The target was SdhE, an FAD assembly factor from an unclassified member of the Xanthomonadales. The binder was a nanobody of 126 residues, directed at a largely helical surface flanked by loop residues from both ends of the target chain.

Target sequence: MTLAPNQLARLRWQCRRGTQELDAFLLRFMRHRAALASAAELAGFERLLACEDRDLQRWFLAYQTCPDRELGALVETIRALPQL

Starting nanobody: QVQLQESGGGLVAAGGSLRLSCAASGNFSSNNPMGWYRQAPGKERELVASILSDDDTGYADSVKGRFTISRDNAKNTVYLAMASLKPEDTAVYYCAAQDPDDDDLVFGYEENMDYWGQGTQVTVSS

The two are predicted to dock like this:
């Protein structure tokens, strides 16, 4: 599956949350998975990006459990991707 | 300039194996991020496997567990070992590479690939 240039730019922009550490986690997905991702995987990432910054900070930075099973699995997948 | 040449394509029976090679020539390091794309008749080209400069690999779900990408840095060559081949793997396979100097945080998008091979046909008969 190939991302269109406008879609790629939109996703990269949505990874900018204003906290350097959080941004780096989200950009791991862009670097390592997005180009290989299925439509379902991309939709899941878009759903994650639609979450509020305070929730993302809780899950990625404070290591709190995400109550949504699908989003939680994605958070763990992203955390396991190689650092930038 | 970098030039990429694929080899190893051909006709194979379902369940069979092939190994594709992508030889790079020119003044670029084997640290270039590289990937294998395929394009089946009537379909869009898709990235199926990637290998980054730190040897981190990735696979599309459709080939995971069956295809293995690897690199021989001494030969500046990237391989795609394809096993348990299916008729739906029939496609022209292309290798592509990015310059390692790019500060791009994303890999594998066609617009960002700096170099492309000519393609090699893989045909899997049922």
């Amino acid at each position: 599956m190939t991302l269109a240039p406008n879609q790629l730019a939109r996703l990269r922009w949505q990874c900018r949350r204003g906290t350097q550490e959080l941004d780096a986690f989200l950009l791991r997905f862009m670097r390592h998975r997005a180009a290989l991702a299925s439509a379902a995987e991309l939709a899941g990432f878009e759903r994650l990006l639609a979450c509020e910054d305070r929730d993302l900070q809780r899950w990625f930075l404070a290591y709190q459990t995400c109550p949504d099973r699908e989003l939680g699995a994605l958070v763990e997948t992203i955390r396991a991707l190689p650092q930038l | 300039q970098v030039q990429l040449q694929e080899s190893g394509g051909g006709l194979v029976a379902a369940g069979g194996s092939l190994r594709l090679s992508c030889a790079a020539s020119g003044n670029f390091s084997s640290n270039n991020p590289m990937g294998w794309y395929r394009q089946a008749p009537g379909k869009e080209r898709e990235l199926v496997a990637s290998i980054l400069s730190d040897d981190d690999t990735g696979y599309a779900d459709s080939v995971k567990g069956r295809f293995t990408i690897s690199r021989d840095n001494a030969k500046n060559t990237v391989y795609l070992a394809m096993a348990s081949l299916k008729p739906e793997d029939t496609a022209v396979y292309y290798c592509a590479a990015q310059d390692p100097d790019d500060d791009d945080l994303v890999f594998g998008y066609e617009e960002n690939m700096d170099y492309w091979g000519q393609g090699t046909q893989v045909t899997v008969s049922s």

Residues are numbered sequentially along each chain, not by an antibody scheme. The site on the target combined nonpolar residues (L3, L8, L27, M30, A34, A35, L36 and L84) with a polar, mostly basic group (R12, R31, H32 and R33). The nanobody met it with its CDR2 and CDR3 loops and part of its framework. Every structure and binding effect described here was computed, and is a plausible estimate rather than a measurement.

Each variant was made from, and compared with, the best design up to that point, called the template.

## Variant 1: G108Y and Y109F

The G108Y and Y109F variant was built from the starting nanobody, and was predicted to be much the weaker binder. In the template's CDR3, G108 grazed target A35, while Y109 lay against target L3 and L8. The variant could not be placed reliably on the target. A ring in place of glycine may have crowded the interface or restricted the loop, but the swaps were not separated. Neither was kept.

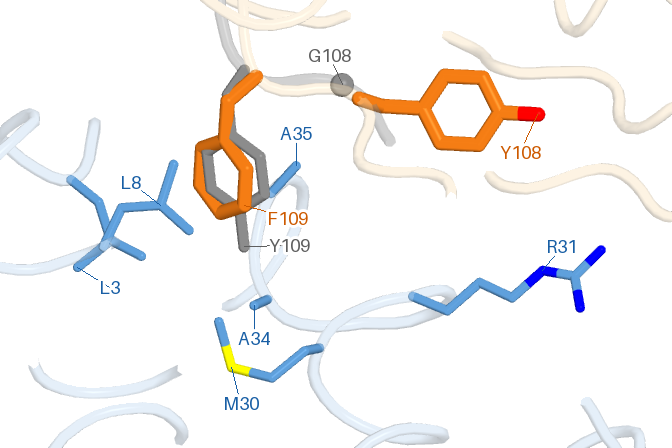
G108Y and Y109F near target L3, L8, M30 and A35, with old side chains in gray, new ones in orange and target residues in blue. Each close-up shows one of several predicted models, with close polar atoms joined by dashes; some don't hold up in repeat predictions, and the text doesn't count them.

## Variant 2: L52E and D114N

L52E with D114N seemed to diminish the modelled affinity. L52, in CDR2, had lightly touched target R31 and H32, whereas D114, in CDR3, had no consistent partner. No dependable binding geometry emerged, so nothing suggested that the new glutamate paired with the nearby arginine. The template was retained.

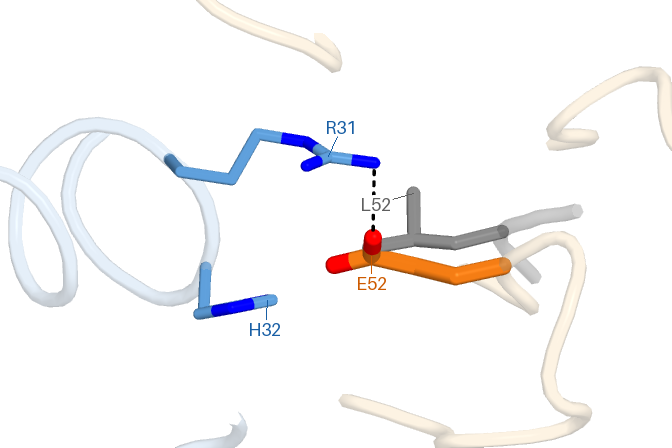
L52E beside target R31 and H32.

## Variant 3: D104W and E111H

The computed effect of D104W and E111H on binding was negative. In CDR3, D104 had formed a salt bridge with target R12, and E111 had rested on target P5. Tryptophan cannot replace that charge pairing, which offered one explanation, although the variant's position was too uncertain to show new contacts. Both swaps were dropped.

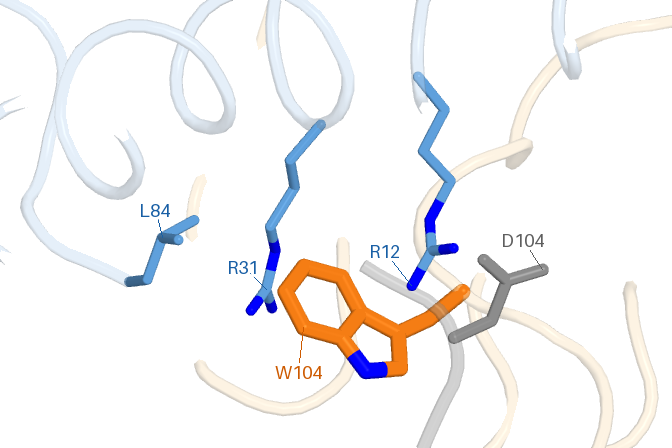
D104W with target R12, R31 and L84.

## Variant 4: D54E

Should the binder carry D54E, its affinity for the target was expected to rise. The swap lengthened a CDR2 side chain by a methylene group and preserved its charge. Neither residue made steady contact with the target, and elsewhere binder L105 lost its packing against target L27, so the contacts did not explain the gain. This variant became the template.

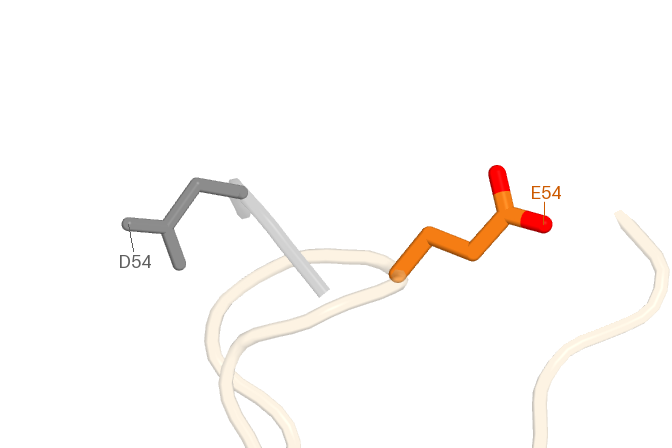
D54E, with the old binder laid onto the new pose and no target residue near enough to be drawn.

## Variant 5: E110W and E111Y

Built from the new template, the E110W and E111Y variant was predicted to be the weaker binder. The CDR3 glutamates had only brushed target T2 and P5, respectively. W110 now lay on target A35, and Y111 packed against target L3, L8 and A35, hydrogen bonding to the backbone of the last.

The binder shifted, however. Its F107 gained contact with target M30 and R31, but its V106 left target M30 and its Y109 left target L3 and L8. The new rings apparently displaced existing packing, and they were not kept.

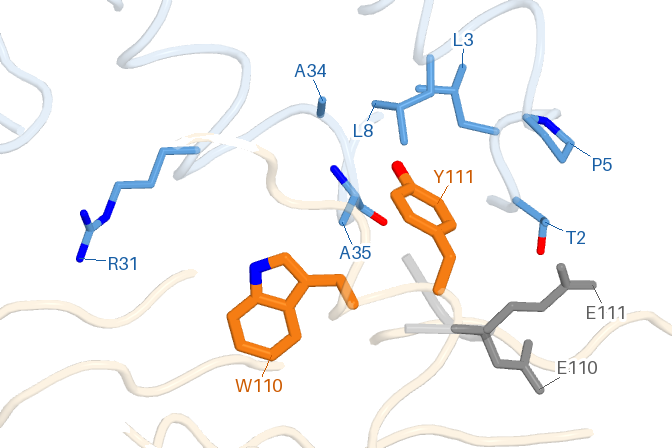
E110W and E111Y among target T2, L3, P5, L8 and A35.

## Variant 6: D55E and G58S

D55E with G58S appeared to lower the predicted affinity. CDR2 position 55 had no stable contact with either side chain. G58 had skimmed target L36, and serine added only a glancing approach to target H32. These small differences did not account for the loss, and the template stood.

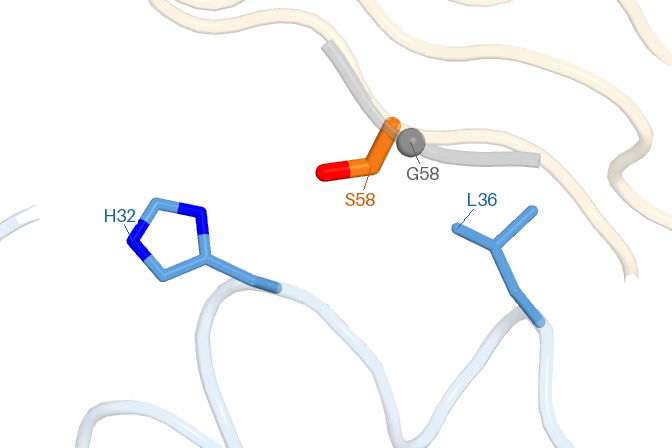
G58S next to target H32 and L36.

## Variant 7: L105V and Y109F

The modelled effect of L105V and Y109F on binding was positive. L105 had sat loosely by target L27, R31 and L84, whereas the shorter valine packed against L27 and L84 and made a backbone hydrogen bond with R31. F109 kept the tyrosine's contacts with target L3 and L8 and added target M30, A34 and A35.

Without its hydroxyl, the ring probably settled more fully into this nonpolar patch, though either swap could have supplied the gain. The result also cast suspicion on G108Y in variant 1. Both swaps joined D54E in the template.

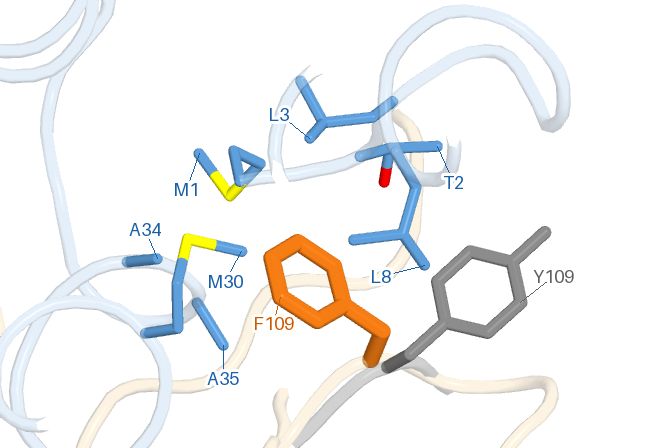
Y109F among target L3, L8, M30, A34 and A35.

## Variant 8: G58K and F107V

With G58K and F107V in the binder, affinity was expected to fall sharply. G58 had made slight contact with target L36, as had F107 with target M30, R31 and A35. The variant found no convincing position. Lysine may have been too long, or unwelcome near a basic surface, and the lost ring may have supported CDR3. The pair was discarded.

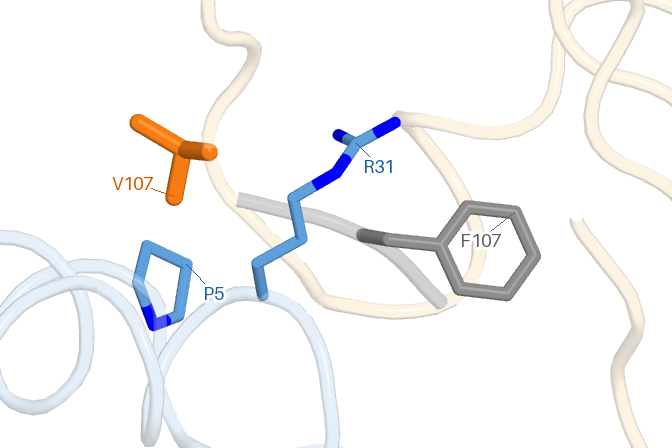
F107V near target P5 and R31, with the variant laid onto the template's pose.

## Variant 9: L52I and F109Y

The L52I and F109Y variant was computed to bind far more weakly than its template. L52 by now packed against target R31 and H32, which isoleucine, branched nearer the backbone, scarcely reached. Y109 retained target L3, L8, A34 and A35 and hydrogen bonded to the A34 backbone, but lost target M30. Binder V106 also gained contact with target L8. The additions apparently did not repay the packing lost at one or both positions, and the template was unchanged.

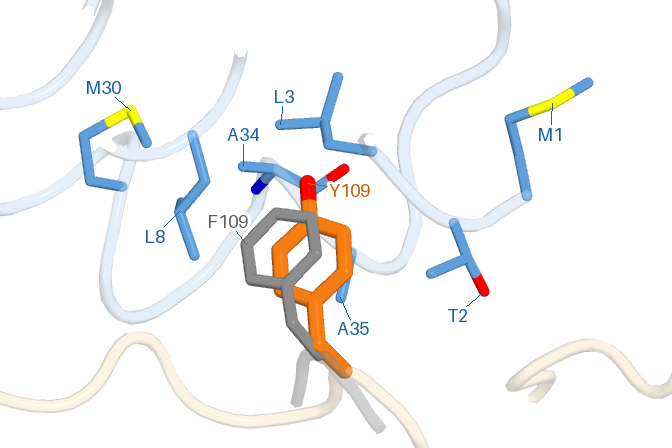
F109Y with target L3, L8, M30, A34 and A35.

## Variant 10: Y59I and D104V

Y59I with D104V seemed to diminish the computed affinity greatly. Binder position 59 preserved its backbone hydrogen bond to target R33. V104 gave up the salt bridge to target R12 and made a backbone hydrogen bond to target R31, while binder V106 picked up target L8. As in variant 3, the missing aspartate was a likely cause, although it was again not tested alone. Neither swap was adopted.

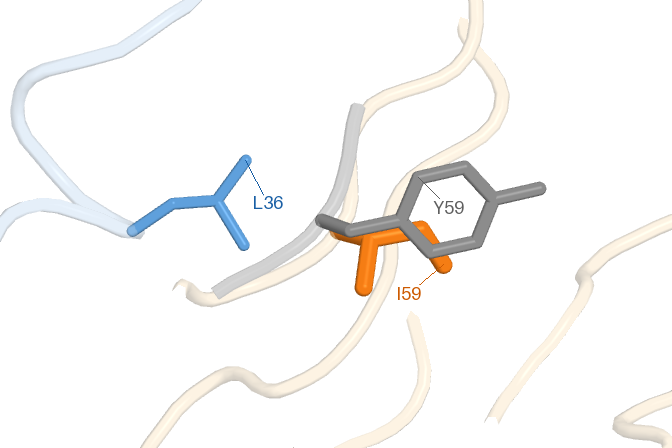
Y59I beside target L36.

## Variant 11: L52E

The predicted effect of L52E alone was strongly negative. Leucine had lain against target R31 and H32, and with glutamate no trustworthy complex was obtained. An acid might look a natural partner for these residues, but an arginine stem and a histidine ring also offer surfaces for nonpolar packing. Together with variant 9, this suggested that both the character and the shape of leucine mattered, and it stayed.

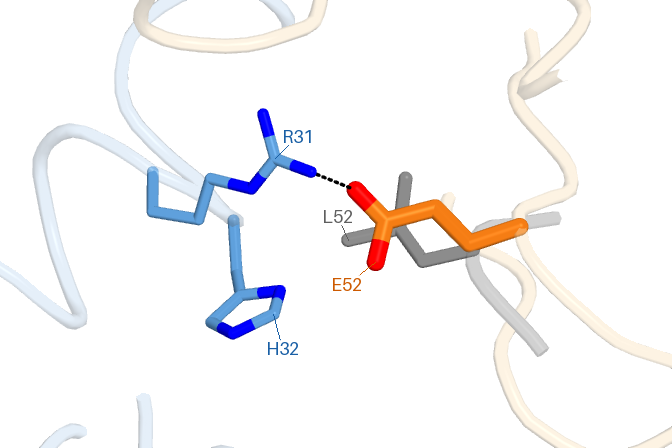
L52E with target R31 and H32.

## Variant 12: Y59H and E111W

Should the binder carry Y59H and E111W, its affinity was predicted to drop steeply. H59 maintained the backbone hydrogen bond to target R33. E111 had rested on target L8, and tryptophan covered target P5 as well. Binder V106 gained target L8, while binder V105 exchanged its packing on target L27 for target R31. That rearrangement may have been costly, but the contacts gave no clear cause. The template was kept.

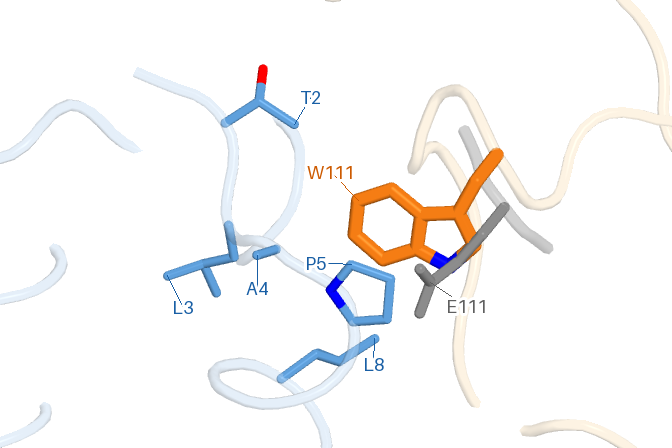
E111W near target T2, L3, A4, P5 and L8.

## Variant 13: S50G and G58T

The S50G and G58T variant, made from the same template, was modelled as much the weaker binder. Position 50 lost its faint contact with target L36, and T58 hydrogen bonded to the backbone of target H32, where glycine had merely grazed L36.

Further polar links formed from binder D56, F107 and E110 to target R31, M30 and T2, respectively, and binder D61 moved away from the like charge of target E41. Yet binder L47 lost target A35, and binder Y59 lost its bond to target R33. The original seating may have been worth more than the new bonds. Both swaps were rejected.

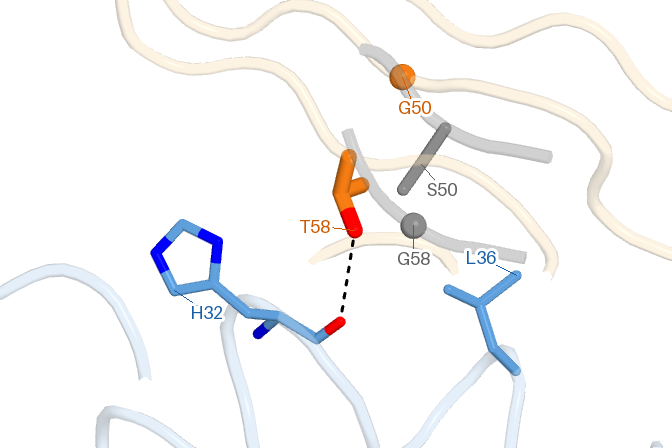
S50G and G58T beside target H32 and L36.

## Variant 14: L52Y and E111Y

L52Y with E111Y appeared to cut the predicted affinity severely. The swaps replaced side chains that had packed against target R31 and H32 and against target L8, respectively, and the resulting complex was poorly defined. Tyrosine may have been too bulky for the leucine's place, though E111Y had also featured in an earlier loss. Neither was carried forward.

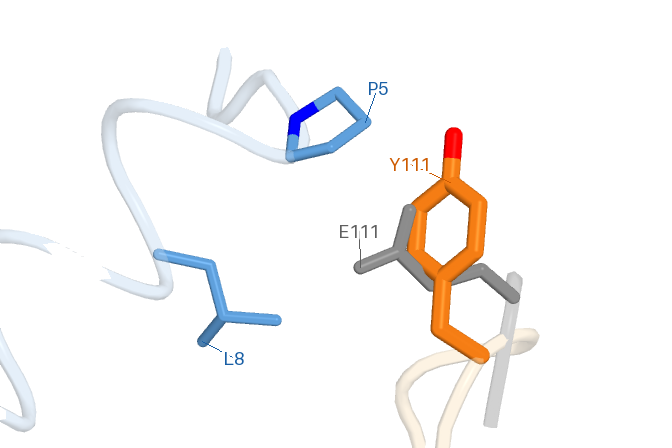
E111Y next to target P5 and L8.

## Variant 15: G108L and F109L

The computed effect of G108L and F109L was heavily negative. G108 had lain at the edge of target A35, and F109 had covered the patch around target L3, L8 and M30. No reliable arrangement was found for the variant. Losing either the glycine's flexibility or the ring's broad face could have been responsible, and the template remained.

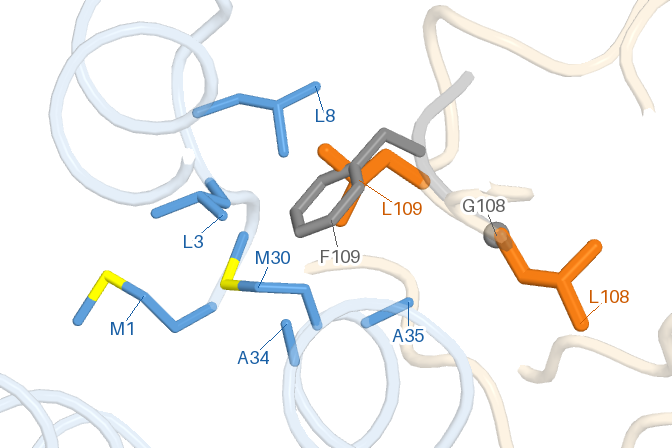
G108L and F109L among target L3, L8, M30, A34 and A35.

## Variant 16: Y59M and N112T

With Y59M and N112T, the binder's affinity was expected to rise. M59 made the same backbone hydrogen bond to target R33 as tyrosine, and T112, like asparagine, only brushed target L8 and R12. Isoleucine and histidine had also preserved that bond in variants that fared badly, so the contacts left the improvement unexplained. Both swaps entered the template.

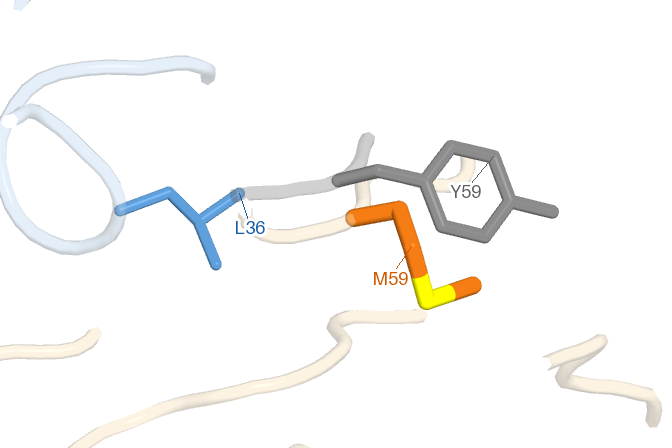
Y59M beside target L36.

## Variant 17: S50Y

The S50Y variant was built from this template, and was predicted to be by far the weaker binder. Serine had hardly reached target L36, whereas tyrosine packed against it and hydrogen bonded to target H32. Meanwhile, binder L52 lost its packing on target H32, and binder D56 its packing on target P82. The large ring probably made its contacts at the expense of its CDR2 neighbors, so serine was retained.

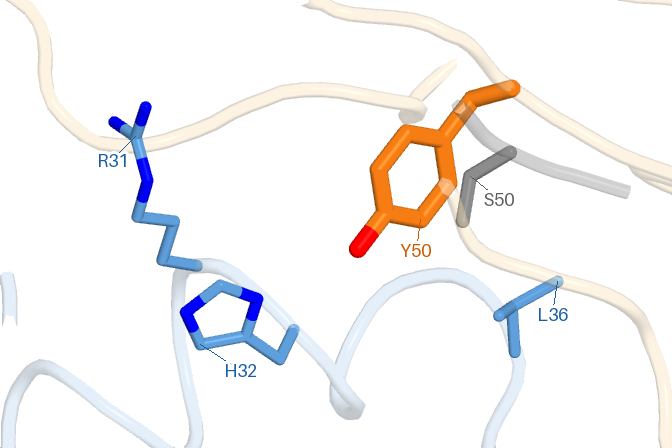
S50Y with target R31, H32 and L36.

## Variant 18: G58Y and V106D

G58Y with V106D seemed to reduce the modelled affinity drastically. G58 had just touched target L36, and V106 had packed against target R12 and M30. The variant had no well-supported position. A charge against methionine could have been costly despite the nearby arginine, as could a ring at position 58. The swaps were set aside.

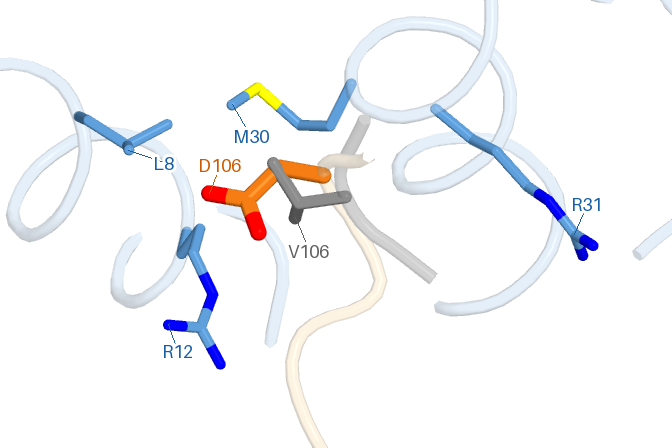
V106D among target L8, R12, M30 and R31.

## Variant 19: F109L

The predicted effect of F109L on binding was strongly negative. Phenylalanine had spanned target L3, L8, M30, A34 and A35, and with leucine the binder could no longer be placed with confidence. Because this swap stood alone, it suggested that nonpolar character was insufficient and that the patch needed a broad, flat ring. F109 was kept.

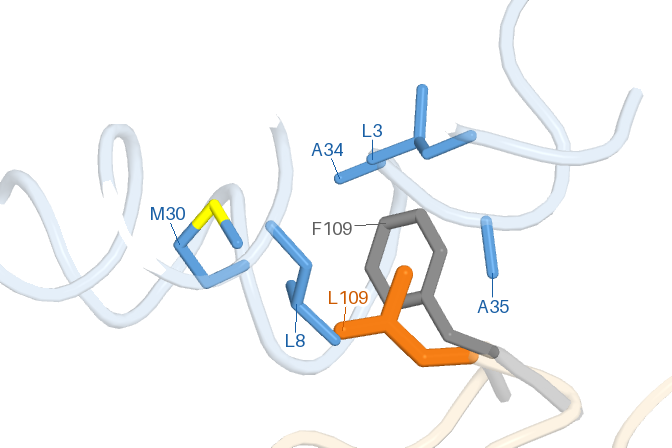
F109L near target L3, L8, M30, A34 and A35, with the variant laid onto the template's pose.

## The resulting design

The best design was variant 16, which carried D54E, Y59M, L105V, Y109F and N112T. It was predicted to bind far better than the starting nanobody, and its interface was modelled with confidence.

Final sequence: QVQLQESGGGLVAAGGSLRLSCAASGNFSSNNPMGWYRQAPGKERELVASILSEDDTGMADSVKGRFTISRDNAKNTVYLAMASLKPEDTAVYYCAAQDPDDDDVVFGFEETMDYWGQGTQVTVSS

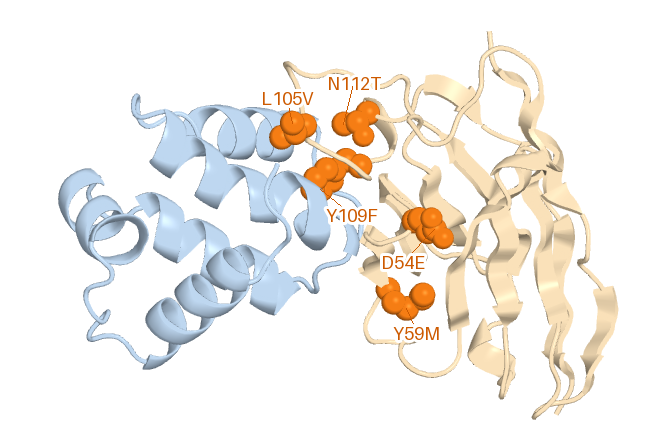
The whole final complex, with the target in pale blue, the binder in pale orange and side chains that differ from the start as orange spheres.

## What the target asked of a binder

The predictions favored a closely fitted, nonpolar stretch in CDR3. Phenylalanine at 109 covered the patch formed by target L3, L8, M30, A34 and A35. Compact valines at 105 and 106 met target L27 and L84, and target R12 and M30, respectively. Beside them, aspartate at 104 paired with target R12, while F107 lay on target R31 and bonded backbone to backbone with target M30.

In CDR2 and the framework, they favored leucine at 52 against target R31 and H32, with a small serine at 50 and glycine at 58. Binder L47 covered target A35 and L36, and binder D56 hydrogen bonded to target H32. Target R33 was held by a backbone bond from M59 and a salt bridge from D61. Binder E54 and T112 accompanied gains without an evident role in contact.

The predictions most clearly disfavored an acid at 52, a bulky ring at 50 and leucine at 109. Paired swaps also argued, less directly, against replacing the glycines at 58 and 108, removing the charge at 104, adding one at 106, or placing rings at 110 and 111. New contacts generally did not improve predicted binding when they displaced those already in place.